A minibinder against a heme NO-binding domain protein

The starting design is a three-helix minibinder of 85 residues, set against a heme NO-binding domain-containing protein from Acidithiobacillaceae. Every structure and binding outcome described here is computed rather than measured.

Target: MIGLIQKLVLQMVAEIGGPEALQEVKCLTGLPEDFEFRIDTDYDNQQMREILENACKVLQINEDAALSAFAEFFLRDVQNRFPVFIAQARTSRELLIHQTTIHNMLGSGLRNAEKLKAINDKFQVIEHNNGDLEVLYRSPNQWCTLYRKLAEGVAEMYHEVITLSTIQCRKRGDQQCAFLIHWPEHDEQ

Starting design: GIKEQILSFGRKKYKISKEEYKEFKKIYKNASGEEKEELKKLLKIYEILLNALEKLIDFAENNDDDEEIEKYFAFFFFYSGFGYQ

The binder's third helix, rich in aromatic residues, and the tail after it lie against largely hydrophobic target helices. Its second helix rests on target V84 and M105, while its first meets target I2 and the loop around I39.

The first trial is Y79G, and predicted affinity stays about level with the start, which remains the running best. In helix 3, the tyrosine lies against target F85 and L95 and hydrogen-bonds to Q88. Glycine only grazes target F74, Q99 and L150, but the pose shifts, and new contacts from the other helices may compensate.

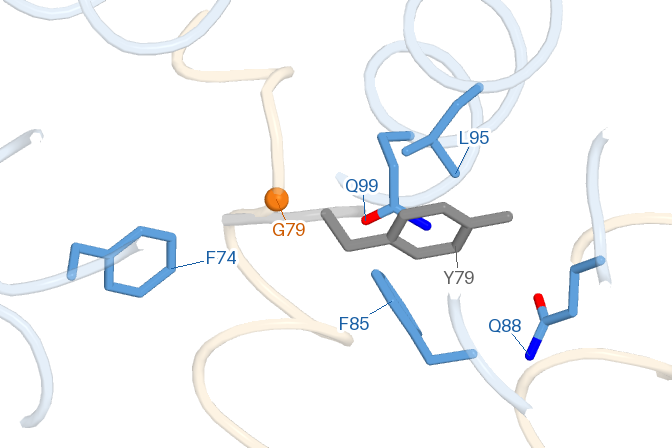
Y79G near target F85, Q88 and L95, with the old side chain gray, the new residue orange and the target blue. Only one of the repeated predictions is pictured each time, with dashes for its possible hydrogen bonds; only those that persist from model to model count as bonds in the text.

After Q5E, the binder is predicted to bind more loosely. This helix 1 position keeps its hydrogen bond to the backbone of target I39 and gains a salt bridge with R38. However, the charge sits close to target D40 and packing against I39 is lost, which together may outweigh the gain.

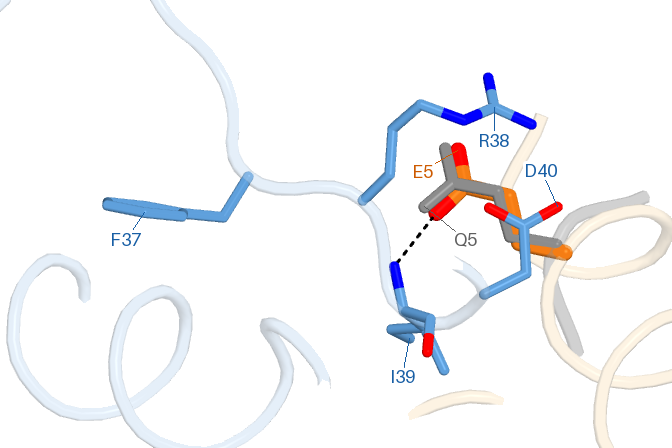
Q5E beside target R38, I39 and D40.

The next mutation is Y72W, and computed binding is essentially unchanged. The larger ring in helix 3 keeps target F85 and trades F82 for R81 and V84, apparently an even exchange.

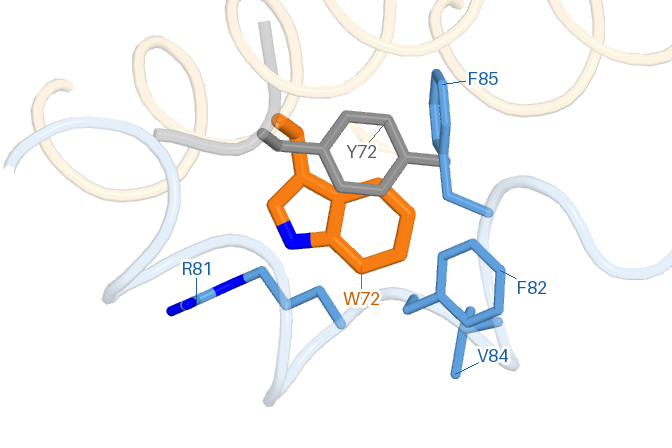
Y72W with target R81, F82, V84 and F85.

The K55V mutant is expected to bind much as the running best does. The helix 2 lysine leans on target V84, whereas valine finds no steady partner, so that contact probably contributes little.

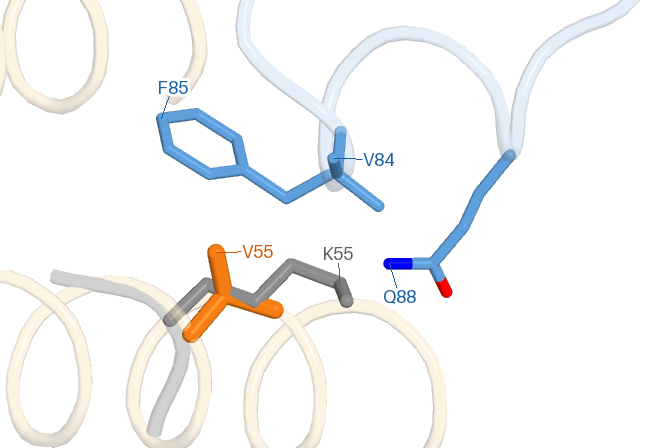
K55V near target V84, F85 and Q88.

For Y84E, predicted affinity declines. The tail tyrosine nestles among target Q99, F123, Y147 and L150. The variant cannot be placed reliably, so its contacts are unknown, but a carboxylate would plausibly be a poor substitute for a ring in such nonpolar surroundings.

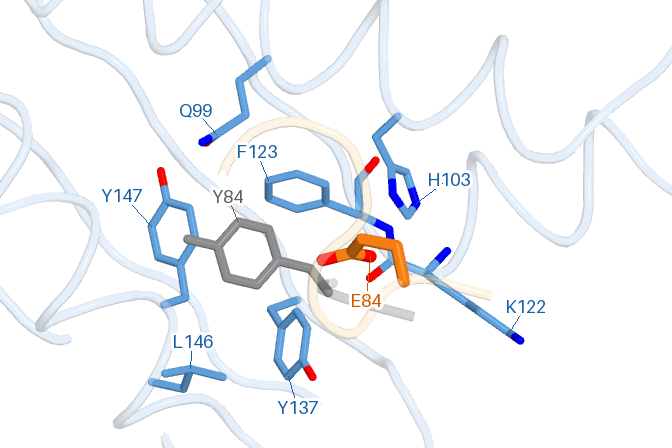
Y84E laid onto the earlier design's pose, with target Q99, F123, Y137 and Y147.

After F78M, the modelled binder holds more loosely. Both side chains reach from helix 3 to target F70, F74 and L150. Methionine adds target L146, but the backbone hydrogen bond to Q99 is lost. That loss, or a preference for a rigid ring among aromatic neighbours, may account for the decline.

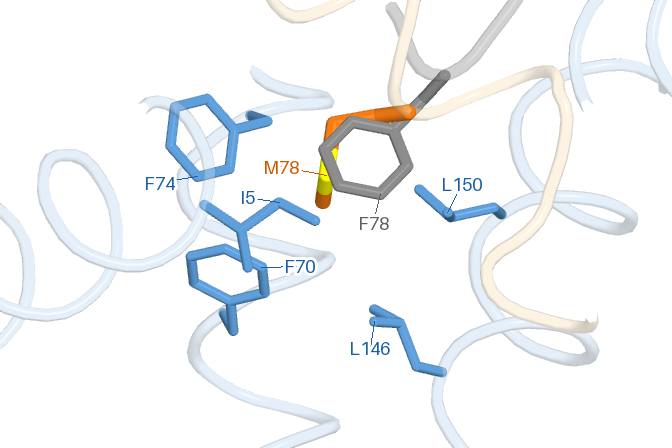
F78M among target F70, F74, L146 and L150.

With I45T, computed binding is about unchanged relative to the running best. Threonine preserves the helix 2 contacts with target T101 and M105, touches I102 and hydrogen-bonds to H98. The cost of taking a hydroxyl out of water may offset these additions.

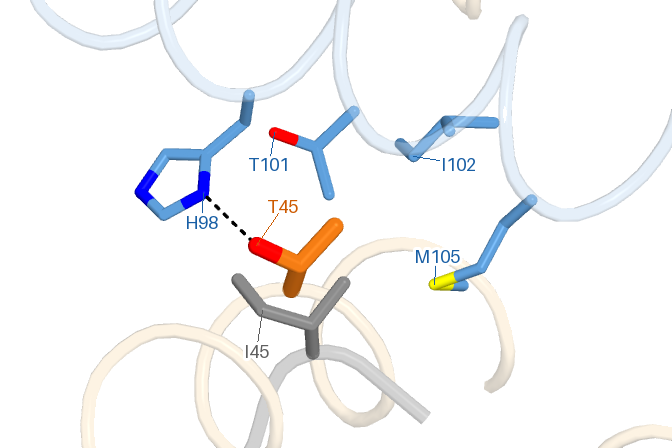
I45T beside target H98, T101, I102 and M105.

The F82M mutant is predicted to bind about as well as the running best. Either residue in the binder's tail rests against target L106, suggesting that this contact does not need a ring.

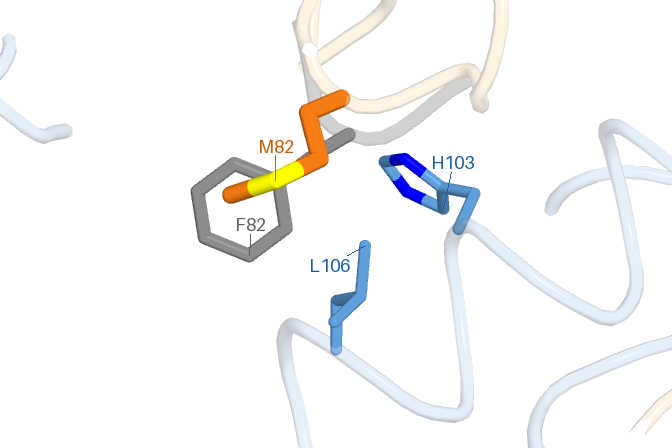
Binder F82M with target H103 and L106.

For G83M, predicted affinity improves, and the mutation is carried forward. The tail glycine scarcely reaches target I5, whereas methionine settles against I5, F70, F74 and L150. Filling this hydrophobic space is the likely benefit, although contacts along helix 3 also rearrange.

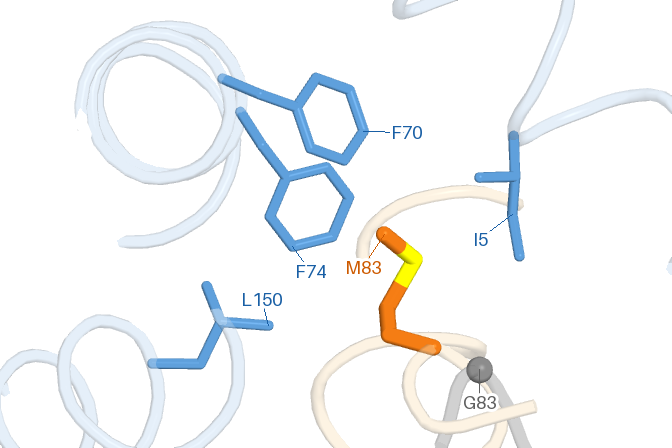
G83M among target I5, F70, F74 and L150.

After F82L, the binder is expected to bind much as the G83M design does. Leucine keeps target L106 but lets go of I2, which the phenylalanine touches in this background. Again, another hydrophobic residue seems sufficient, and the running best stays as it is.

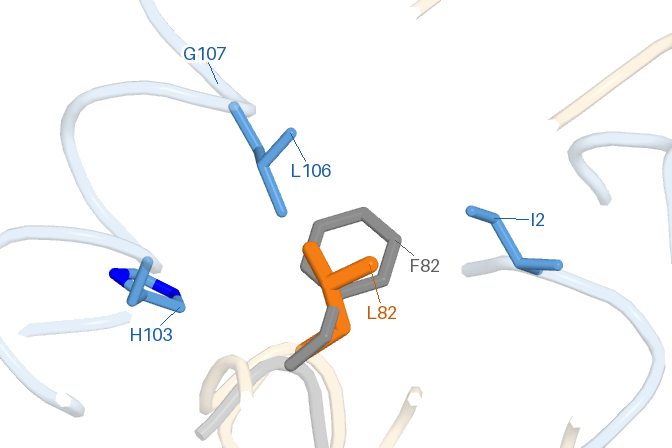
Binder F82L near target I2, L106 and G107.

The next mutation is F77I, and computed binding improves, so it joins G83M in the running best. The helix 3 phenylalanine spans target I2, L4 and I5, while isoleucine touches only L4. Meanwhile binder F73 picks up target I2, and binder Q85 hydrogen-bonds to the backbone of target H103. The smaller side chain may let its neighbours seat better.

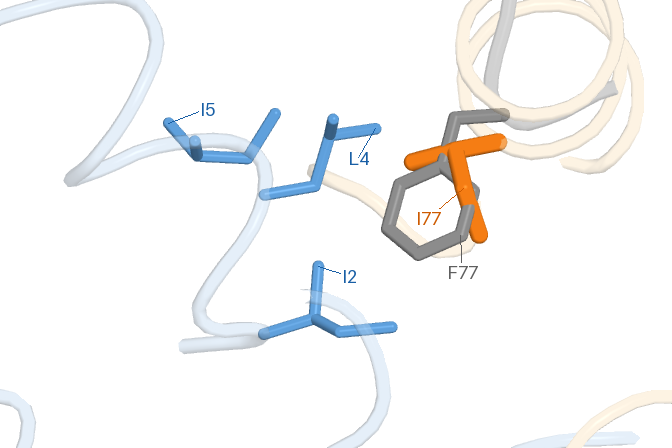
F77I against target I2, L4 and I5.

The F75N mutant is predicted to bind more avidly than the running best, and is also kept. In helix 3, phenylalanine contacts target V78, F82, I86 and M157. Asparagine retains target V78 and F82, adds R81, and hydrogen-bonds to the backbone of D77 and Q79. An amide apparently suits this spot because it can engage main-chain groups that a phenyl ring cannot.

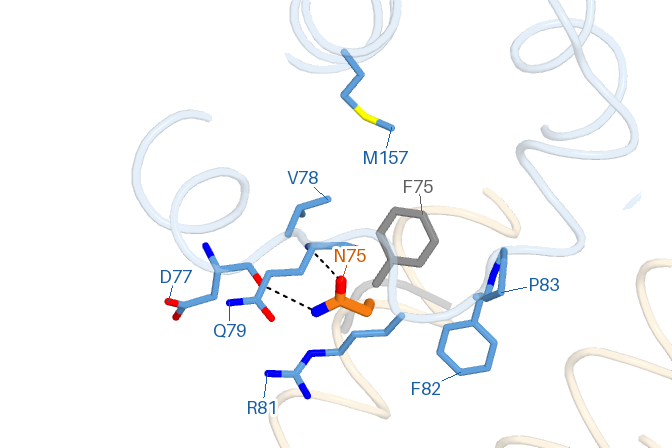
F75N with target D77, V78, Q79, R81 and F82.

For M83Q, predicted affinity shows no real departure from the running best, so methionine stays. Glutamine still reaches target F74 and L150 and also touches I5. Occupying this space may therefore matter more than being strictly nonpolar.

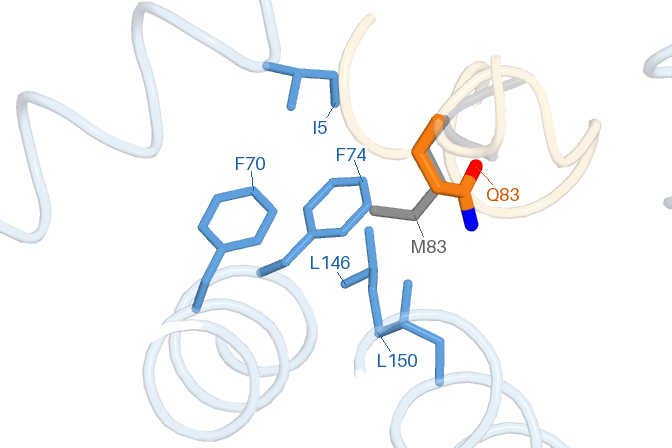
M83Q among target I5, F74 and L150.

After A74M, the binder is expected to bind more loosely. The helix 3 alanine just brushes target L4 and F74, while methionine presses against L8 and F74. Elsewhere, binder E70 loses its packing against target K7, and binder F73 loses target I2, so the added bulk may unseat the helix.

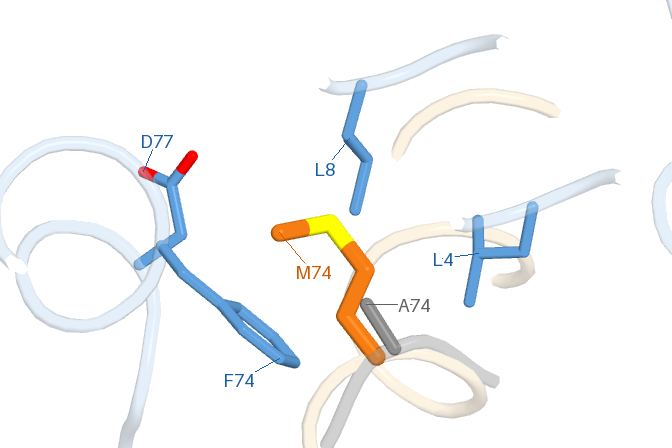
A74M near target L4, L8 and F74.

With F9E, computed binding is far weaker than for the running best. The helix 1 phenylalanine covers target I2. Glutamate still touches that residue but also meets target D40. Placing a negative charge between a hydrophobic side chain and another acid probably explains the large penalty.

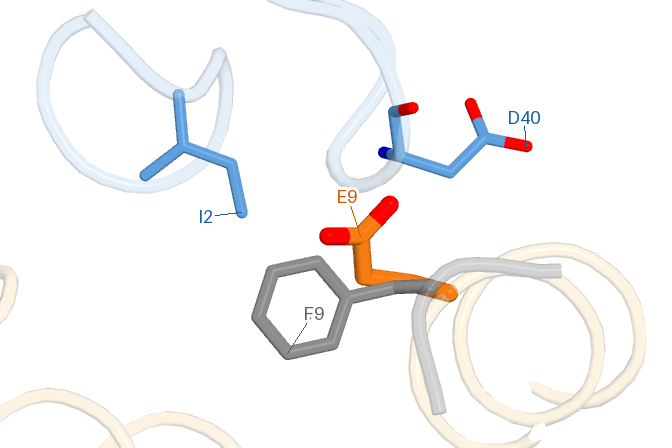
F9E beside target I2 and D40.

The E20A mutant is predicted to bind much like the running best. In helix 1, glutamate lies against target L110 and hydrogen-bonds to its backbone, while alanine touches R111 instead. The original interaction with this loop appears dispensable.

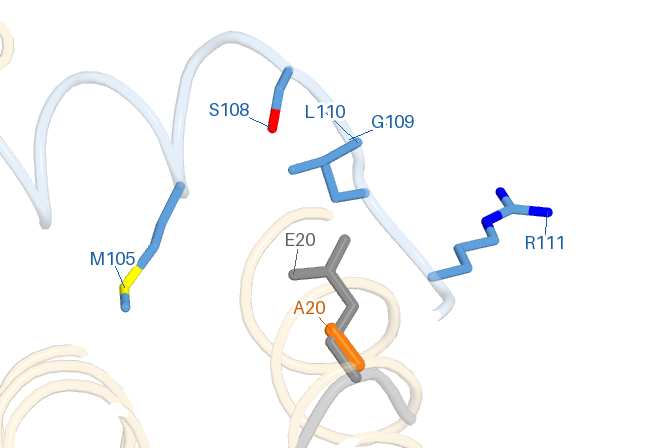
E20A near target G109, L110 and R111.

For S80V, predicted affinity falls below the running best. At the end of helix 3, both residues make a main-chain hydrogen bond with target H103, and valine adds contacts with I102 and L106. However, binder L49 loses target I102, and binder I48 loses target F85 and Q88. The branched side chain may be crowding helix 2 away.

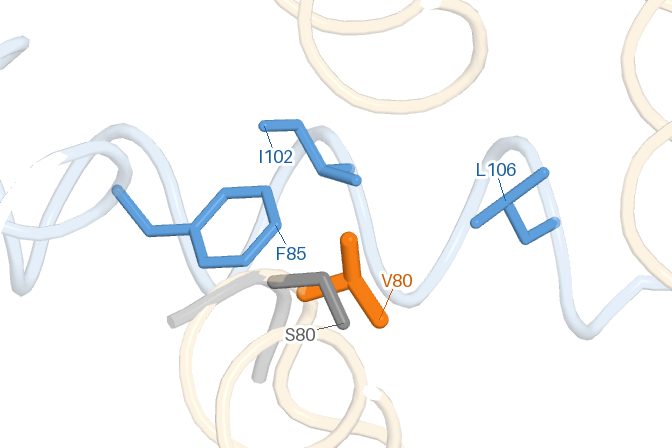
S80V with target F85, I102 and L106.

After E20M, the modelled binder holds about as before. Methionine gives up the hydrogen bond to target L110 and lies along L110, R111 and N112. Taken with the alanine result, this suggests a permissive position.

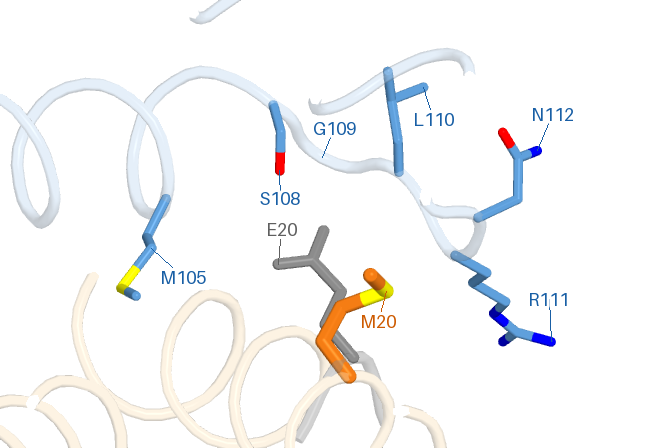
E20M alongside target L110, R111 and N112.

The best design overall is F75N+F77I+G83M, which is predicted to bind far better than the start and has a confidently modelled interface.

Final design: GIKEQILSFGRKKYKISKEEYKEFKKIYKNASGEEKEELKKLLKIYEILLNALEKLIDFAENNDDDEEIEKYFANFIFYSGFMYQ

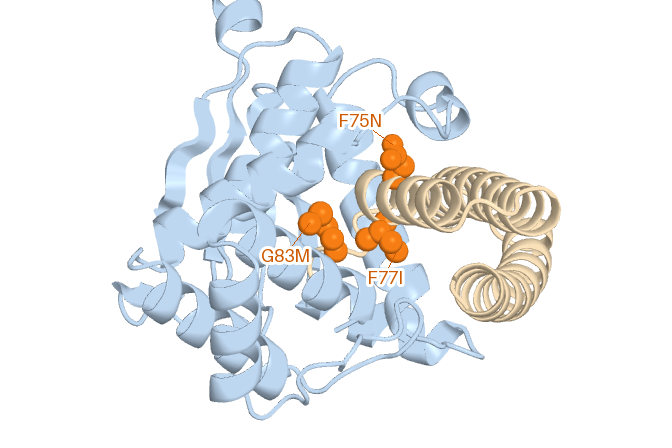
The whole final complex, with the target pale blue, the binder pale orange and the side chains that differ from the start as orange spheres.

The predictions favor an interface built around the binder's third helix and tail. They prefer aromatic rings at binder positions 78 and 84 to the replacements tried, with the former ending up against target F74, V154 and M157 and the latter against F123 and Y147. Binder position 83 does best with a long side chain, methionine or glutamine, reaching target F74 and L150. Isoleucine is favored at binder 77, against target L4, and asparagine at binder 75, where it can hydrogen-bond to the target backbone. On helix 1, the favored arrangement keeps binder F9 over target I2 and a neutral Q5 beside the target's I39 loop.

Binder positions 20, 45, 55 and 72 tolerate the changes tried, and 82 accepts other hydrophobic residues. Binder Y79 seems dispensable in the starting design, though the pose shifts without it and its removal is untested in the final one. The predictions argue against acidic residues near target D40 or in place of binder Y84, and against extra bulk at binder A74 and S80, where new local contacts come with losses elsewhere in the interface.